The surface this nanobody covers is a mostly helical patch on acyl carrier protein from Mycoplasmopsis pullorum. A run of greasy side chains crosses the patch, with polar and largely acidic groups around it. Every binding outcome below is a prediction drawn from modelled complexes, and neither structures nor affinities have been measured.

Target sequence: MNIKNEVLTKLQKISKKTVHENDQLKELNLDSLDIAELIVDIEQKYNVRVSDDELNQLKLVSDVVDLFEKLVSKK

Starting nanobody: QVQLVESGGGSVQAGGSLRLSCAASGKDISIFNSGWFRQAPGKEREGVAALMSRSGSTYYADSVKGRFTVSLDNAKNTVYLQMNSLKPEDTALYYCAAWFLGSDDVFDLDSIDYWGQGTQVTVSA

This is the structural model for those sequences.
């Protein structure tokens, strides 16, 4: 299972929409709690930790994908 | 959805102290960054104090640094603002805030996900 597909699948389930990598997170009609739980779920699954600074940089769906691909590849 | 309820506001003489509380309900507040903003009449809402959830780092407006302290009690799901050496210019409506995705500006109002209703602090000369 690649990280890209997992992020997209989770976002589509939560938002009830088709989600593309270039979509803005703010425009997916997600509660911030939904985004928080998604991030925490992936962190726990792959045993990685997103910093405050990294969270502050997330704007697009692709930013989330790229971040987790980077974090998991460093393990 | 997270609900935030502030308490502890009131009137105090200059030099006094107050402790504001922000009780969170719905979810564990420690997942979010949290903090305090304030708005005086005729002014824009401004950041006062922030507590970053993952690092535990704290940030303060220059005008309150050394006098105010933000903290979190996980067991009570409550964020506090200890306000010491209060001055008349601290008079404002104080709001609790919580957010998950931030920005380069810790006090960016557009990043705030949840606001409380506010509690009034009035400091007499």
């Amino acid at each position: 299972m690649n990280i890209k597909n997992e992020v997209l699948t989770k976002l589509q389930k939560i938002s009830k929409k088709t989600v593309h990598e270039n979509d803005q997170l703010k425009e997916l009609n997600l509660d911030s709690l939904d985004i928080a739980e998604l991030i925490v779920d992936i962190e726990q699954k792959y045993n990685v930790r997103v910093s405050d600074d990294e969270l502050n940089q997330l704007k697009l769906v692709s930013d989330v994908v790229d971040l987790f691909e980077k974090l998991v590849s460093k393990k | 959805q997270v609900q935030l309820v502030e308490s502890g506001g009131g009137s105090v003489q200059a030099g006094g102290s107050l402790r504001l509380s922000c009780a969170a309900s719905g979810k564990d507040i420690s997942i979010f960054n949290s903090g305090w903003f304030r708005q005086a009449p005729g002014k824009e809402r401004e950041g006062v104090a922030a507590l970053m959830s993952r690092s535990g780092s704290t940030y303060y407006a220059d005008s309150v640094k050394g006098r105010f302290t933000v903290s979190l009690d996980n067991a009570k799901n409550t964020v506090y603002l200890q306000m010491n050496s209060l001055k008349p210019e601290d008079t404002a409506l104080y709001y609790c805030a919580a957010w998950f995705l931030g920005s380069d500006d810790v006090f960016d109002l557009d990043s705030i996900d949840y606001w409380g209703q506010g509690t009034q602090v009035t400091v007499s000369a």

Residues are numbered sequentially along each chain, with no antibody numbering scheme. In the starting model, the binder's CDR1 loop lies by the target's Leu33 and Glu37, and CDR2 faces the stretch from Glu43 to Leu55. CDR3 runs from the target's Asp31 and Ser32 across to Gln57, with its Phe100 resting on Ile35, Ala36, Ile39 and Leu55. Each mutant is compared with the parent, meaning the best design so far.

Changing phenylalanine 32 to leucine in CDR1 is predicted to be detrimental to binding. Both side chains sit against the target's Leu33, but leucine offers less surface than a flat ring. The binder's Val2 and Ile31 now also reach Leu33 and Gln1 bonds to the target's Asp31, while Arg54 and Gly102 lose backbone hydrogen bonds across the interface. The smaller residue may let the binder settle differently. The parent stays.

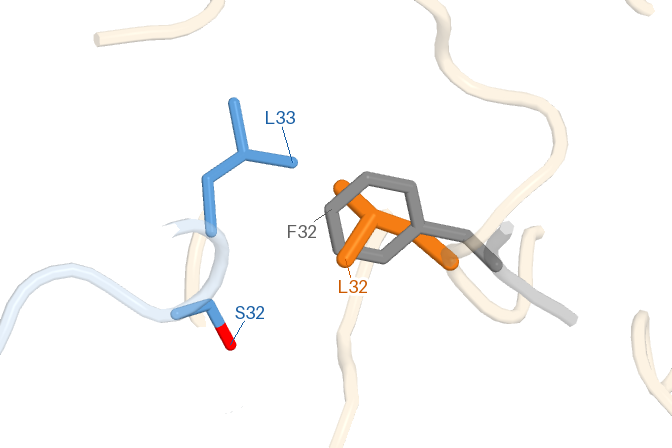
Phenylalanine 32 to leucine beside the target's Ser32 and Leu33, with the old side chain in gray, the new one in orange and target residues in blue. These views use one predicted model apiece and draw its polar contacts as dashes; the description keeps to bonds found in a majority of the models.

With arginine 54 to serine in CDR2 and serine 103 to glutamine in CDR3, much of the predicted affinity is lost, and the model cannot place the binder reliably. In the parent, Arg54 forms a salt bridge with the target's Glu43, hydrogen-bonds to the backbone of Val50 and lies against Leu55 and Arg49, despite the latter's like charge. Serine is too short to do all that. Since Ser103 only grazes the target's Asn56, the arginine is the likelier loss, though the pair does not separate them.

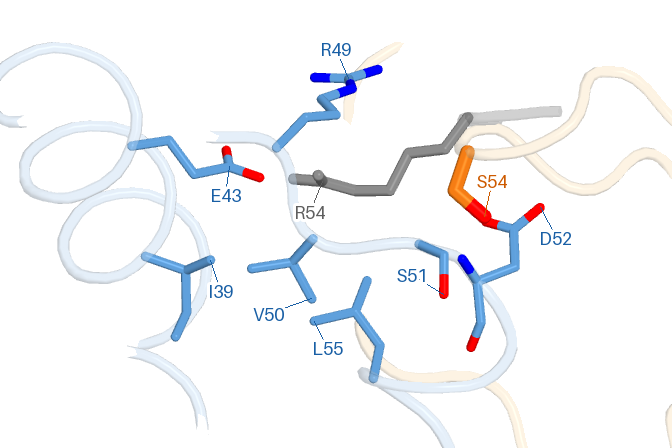
Arginine 54 to serine, laid onto the parent's pose, near the target's Glu43, Arg49, Val50 and Leu55.

The aspartate 113 to tyrosine mutant is expected to be far less able to bind, and it has no dependable pose. Asp113, in CDR3, nestles against the target's Ser32 and hydrogen-bonds to it. A small carboxylate is a natural partner for a serine, and a bulky ring probably cannot fit the same space.

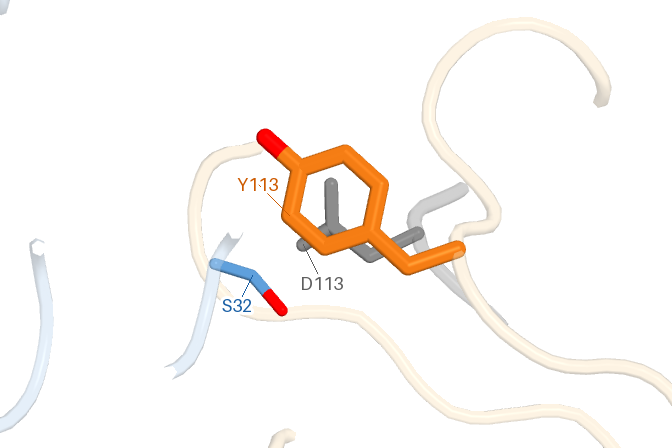
Aspartate 113 to tyrosine next to the target's Ser32.

Changing aspartate 113 to glutamate is predicted to be strongly detrimental. Glutamate keeps the charge, the hydrogen bond and the packing against the target's Ser32, so the contacts do not explain the drop. Taken with the tyrosine result, it suggests that this position needs aspartate's short reach.

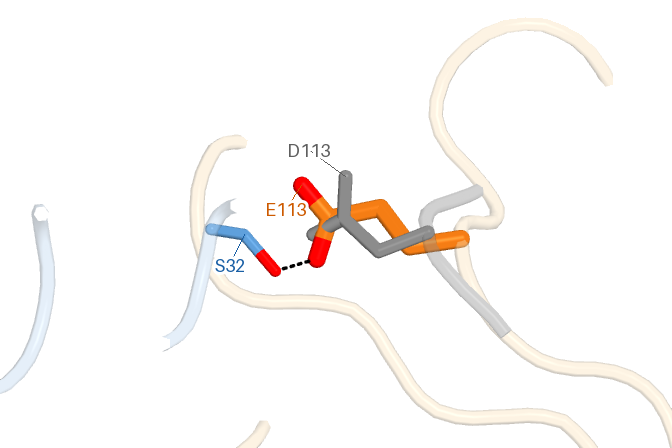
Aspartate 113 to glutamate next to the target's Ser32.

As a result of changing phenylalanine 32 to isoleucine, predicted affinity falls. Isoleucine still touches the target's Leu33, the binder's Val2 and Ile31 join it there, and Lys27 gains a salt bridge to the target's Asp34. However, the binder's Leu101 leaves Ile35 and Arg54 loses its backbone bond to Asp52. With both aliphatic replacements falling short, the aromatic ring seems the better fit.

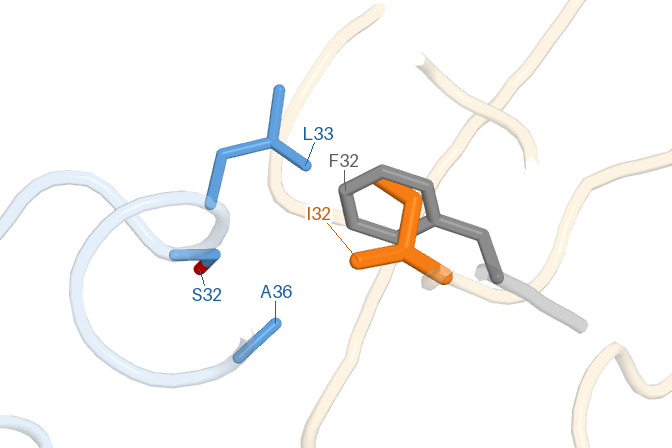
Phenylalanine 32 to isoleucine among the target's Ser32, Leu33 and Ala36.

Changing tryptophan 99 to aspartate is thought to leave the binder much less able to bind. Neither residue makes a lasting contact with the target, and the interface shifts only modestly: the binder's Arg54 leans on Asp52, and Gly102 loses its bond to Asn56. The cause may lie inside the nanobody, where a large ring at the base of CDR3 could support the loop in a way that a small charged group cannot.

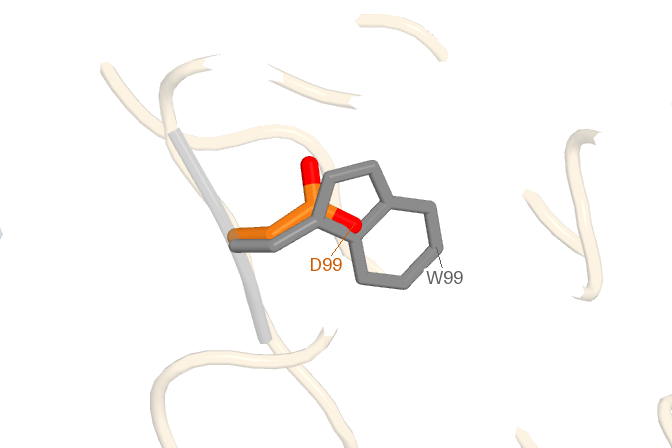
Tryptophan 99 to aspartate, with no target residue close enough to draw.

Applied together, arginine 54 to lysine and tyrosine 114 to leucine are predicted to be very damaging to binding, leaving no trustworthy pose. Lysine keeps the positive charge but lacks the broad guanidinium group that lets arginine engage the target's Glu43 and Val50 at once. In CDR3, Tyr114 hydrogen-bonds to the target's Asp31 and the backbone of Leu33, which a leucine side chain cannot do. Either change could be responsible.

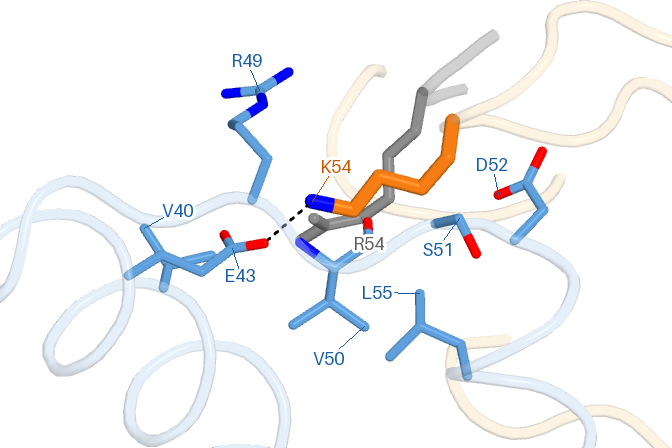
Arginine 54 to lysine near the target's Glu43, Arg49, Val50 and Leu55.

With leucine 101 changed to tryptophan, modelled affinity drops sharply. The CDR3 leucine fits against the target's Ile35, Leu55 and Leu58, whereas tryptophan meets Ile35 and Leu55 but misses Leu58. The binder's Ile31 picks up Val40, but Met52, Arg54 and Ser55 all give up contacts with the target's Asp52. The ring appears too large for this hydrophobic spot and may lever CDR2 away.

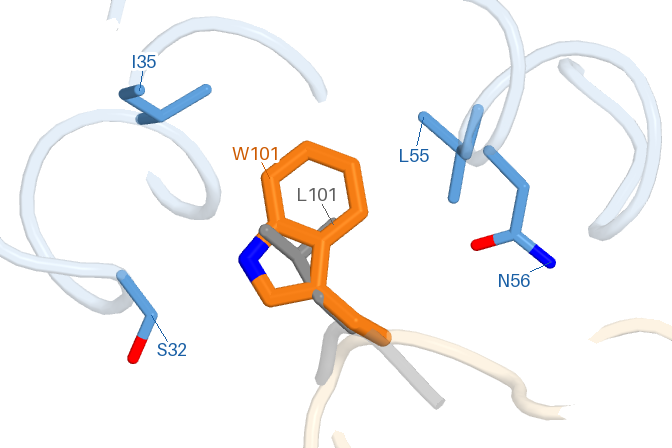
Leucine 101 to tryptophan, with the old binder laid onto the new pose, by the target's Ile35, Leu55 and Asn56.

The mutant with isoleucine 31 to leucine in CDR1 and methionine 52 to lysine in CDR2 is expected to bind better. Position 31 stays at the fringe, trading a light touch on the target's Ala36 for light touches on Leu33 and Val40. Lys52 lies against the target's Asp52 as methionine did, and its positive charge plausibly suits that acidic neighbor, although no salt bridge appears and the credit cannot be divided.

Elsewhere, the binder's Gln1 bonds to Asp31 and Phe32 gains Ser32. Arg54 and Gly102 lose the same backbone bonds as in the phenylalanine 32 to leucine mutant, so those bonds alone do not decide the outcome. This design becomes the parent, and both changes carry forward.

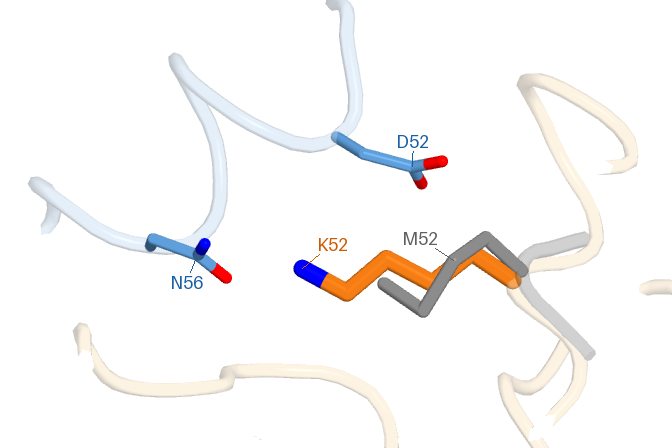
Methionine 52 to lysine beside the target's Asp52 and Asn56.

Changing glycine 102 to threonine is predicted to be severely detrimental, and the model finds no convincing placement. This CDR3 glycine only skims the target's Leu55, Asn56 and Lys59. Glycine takes little room and allows backbone angles that other residues resist, so a branched side chain may crowd the target or distort the loop.

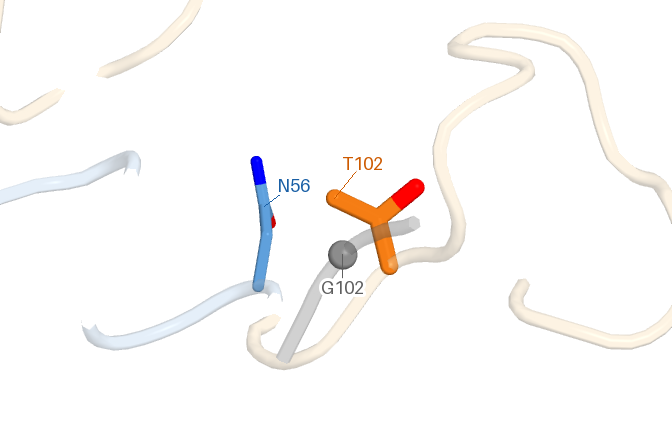
Glycine 102 to threonine next to the target's Asn56.

After leucine 31 to phenylalanine and serine 55 to histidine, a great deal of predicted affinity is lost, along with any reliable pose. The binder's Leu31 just brushes the target's Leu33 and Val40, while Ser55 in CDR2 hydrogen-bonds to Asp52 through both backbone and side chain. Each change adds a ring. Histidine may be too big to reproduce serine's close fit, but the phenylalanine could also be at fault.

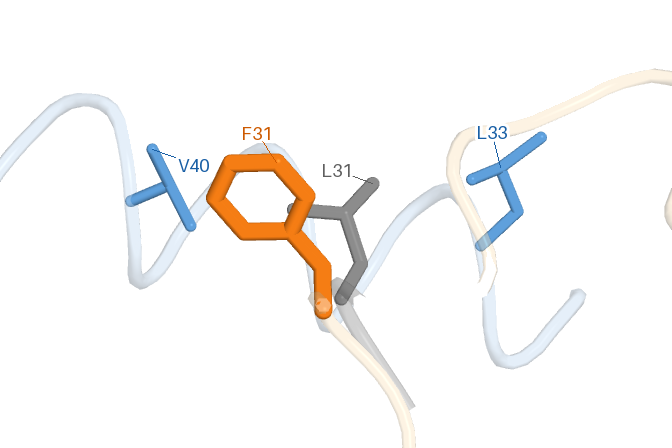
Leucine 31 to phenylalanine, laid onto the parent's pose, near the target's Leu33 and Val40.

Pairing arginine 54 to histidine with serine 111 to glycine is thought to leave the binder far less able to bind, with its position on the target uncertain. Histidine is shorter than arginine and mostly uncharged, a poor substitute in the salt bridge to the target's Glu43. Ser111 has no stable target contact, though glycine there could loosen CDR3.

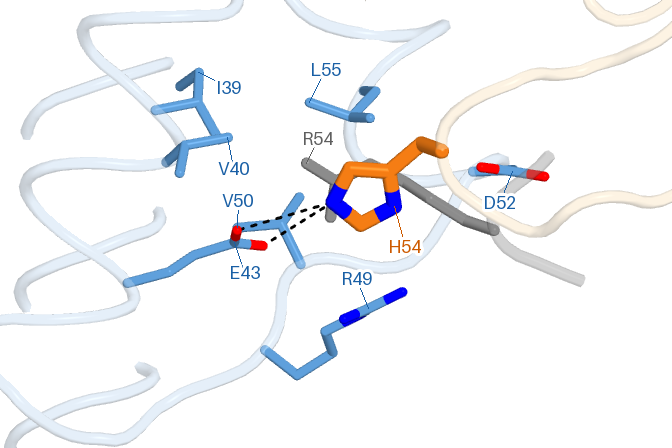
Arginine 54 to histidine near the target's Glu43, Arg49, Val50 and Leu55.

Combining arginine 54 to serine with leucine 101 to valine is predicted to harm binding greatly, and again no pose is dependable. Serine gives up the reach to the target's Glu43 and Val50, and valine may be too short to meet Ile35 and Leu58 as leucine does in this parent. Arg54 has never been changed alone, but every mutant lacking it has fared badly, whatever the accompanying change.

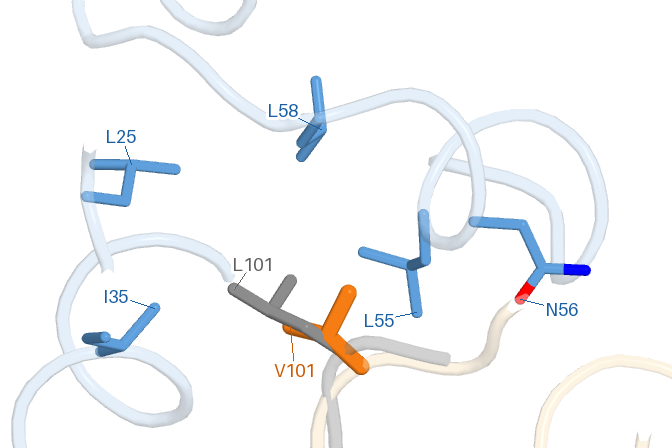
Leucine 101 to valine, laid onto the parent's pose, near the target's Ile35, Leu55 and Leu58.

As a result of serine 57 to alanine and glycine 102 to leucine, computed affinity falls steeply and the model cannot settle on a pose. Ser57, in CDR2, makes no persistent contact with the target, while Gly102 passes close to the target's Asn56. Given the threonine result, adding a side chain at 102 is the more likely cause.

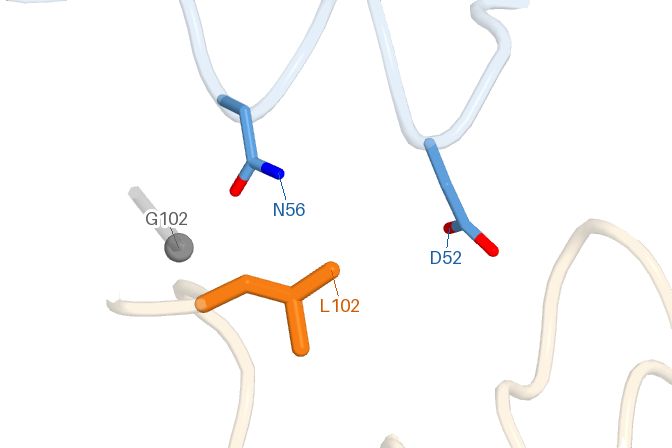
Glycine 102 to leucine near the target's Asp52 and Asn56.

The mutant carrying aspartate 104 to serine and tyrosine 114 to lysine is expected to be much less able to bind. Asp104, in CDR3, only grazes the target's Gln57, and the serine holds no contact here. Tyr114 bonds to the target's Asp31 and Leu33 backbone and rests on Ser32, whereas lysine merely brushes Leu33. The binder's Val2 gains Leu33, but Gln1 and Phe32 let go of Asp31 and Ser32, so this end of the interface seems to loosen.

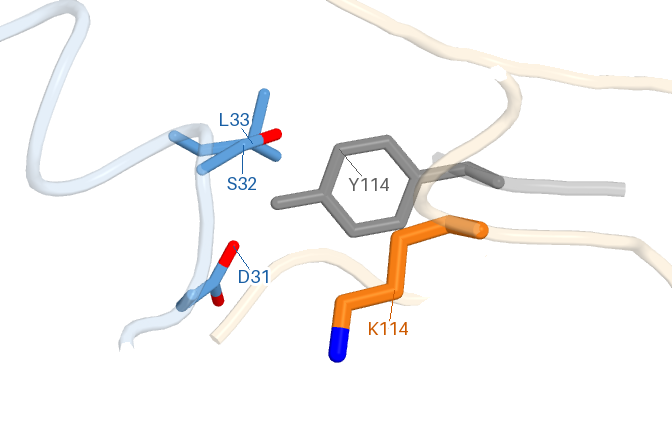
Tyrosine 114 to lysine by the target's Asp31, Ser32 and Leu33.

Changing lysine 27 to arginine in CDR1 is predicted to be about neutral for binding. Either long, positive side chain lies along the target's Leu33 and forms a salt bridge with Glu37. The binder's Leu31 gains Ala36 while Gln1 and Phe32 lose Asp31 and Ser32, with little apparent net effect. The parent keeps its lysine.

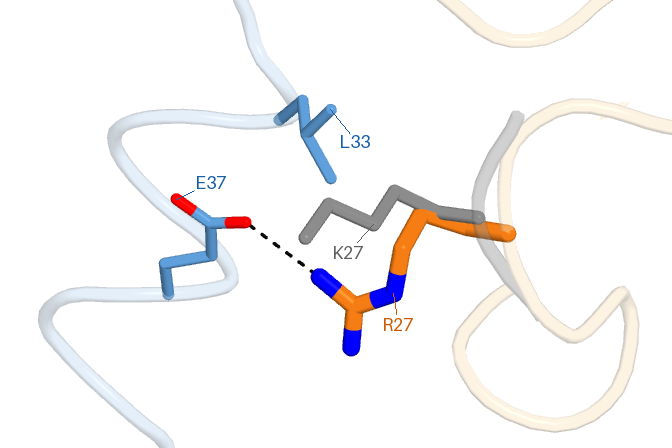
Lysine 27 to arginine beside the target's Leu33 and Glu37.

With aspartate 104 to serine alone, predicted affinity is gained. A faint contact with the target's Gln57 becomes a faint one with Asn56, and the binder's Ser55 loses its backbone bond to Asp52, so contacts do not account for the gain. Removing a negative charge near an acidic target may help. The result also points to tyrosine 114 to lysine as the damaging half of the earlier pair. This mutant is the new parent.

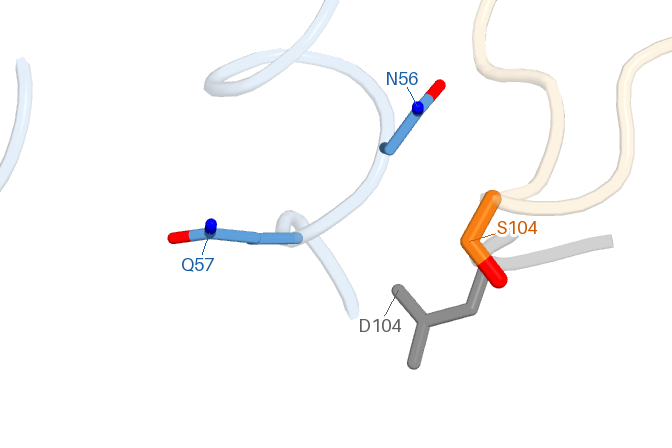
Aspartate 104 to serine near the target's Asn56 and Gln57.

Changing aspartate 28 to threonine in CDR1 is thought to leave the binder better able to bind. The aspartate has no consistent contact, whereas threonine sits against the target's Leu33, a natural partner for its methyl group. The binder's Val2 also reaches Leu33, and Tyr114 adds a bond to the Ser32 backbone. Lys27 gives up both Leu33 and its salt bridge to Glu37, and Leu101 leaves Ile35. Closer packing around Leu33 and the loss of another negative charge plausibly outweigh these costs, and the change is kept.

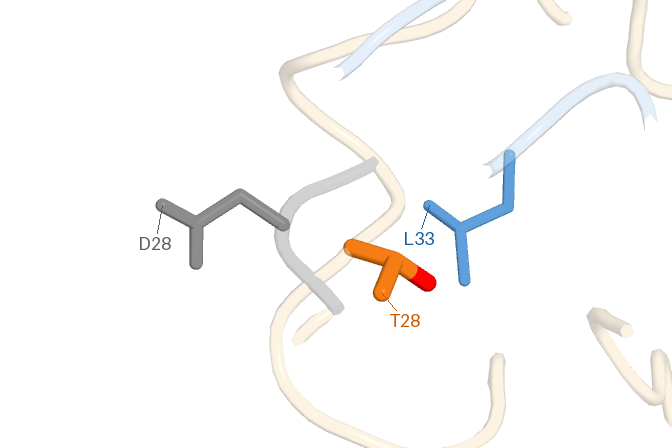
Aspartate 28 to threonine next to the target's Leu33.

That mutant is the best design overall. It carries aspartate 28 to threonine, isoleucine 31 to leucine, methionine 52 to lysine and aspartate 104 to serine. Its interface is modelled with confidence, and it is predicted to bind far better than the starting nanobody.

Final nanobody: QVQLVESGGGSVQAGGSLRLSCAASGKTISLFNSGWFRQAPGKEREGVAALKSRSGSTYYADSVKGRFTVSLDNAKNTVYLQMNSLKPEDTALYYCAAWFLGSSDVFDLDSIDYWGQGTQVTVSA

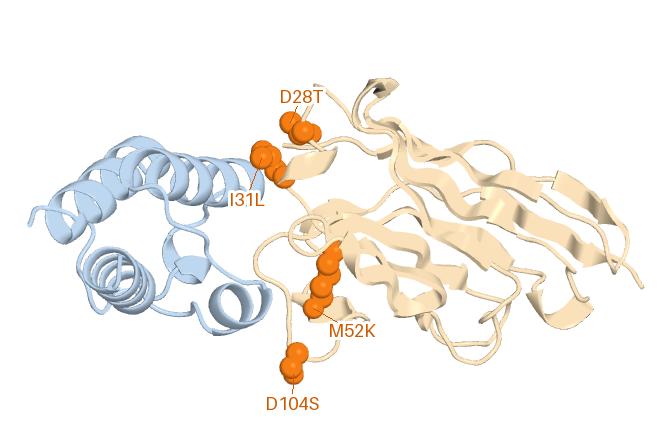
The final complex, with the target in pale blue, the binder in pale orange and side chains that differ from the start as orange spheres.

For this target, the predictions favor a hydrophobic center with well-fitted polar groups on either side. In the center, the binder's Phe100, never varied, covers the target's Ile35, Ala36, Ile39 and Leu55. Next to it, a leucine at 101 reaches Leu58, with glycine at 102. On one side, the models favor arginine at 54 for the target's Glu43 and Val50 backbone. On the other, they favor a short aspartate at 113 for Ser32, tyrosine at 114 for Asp31 and the nearby backbone, and phenylalanine at 32 with threonine at 28 against Leu33.

The predictions argue against extra bulk at 101, 102 or 113, against losing the rings at 32, 99 or 114, and against replacing Arg54, although that evidence comes only from paired changes. They leave more freedom at the rim, where the salt bridge from position 27 appears dispensable. There they favor small neutral residues in place of the aspartates at 28 and 104, and lysine at 52 facing the target's Asp52, together with leucine at 31.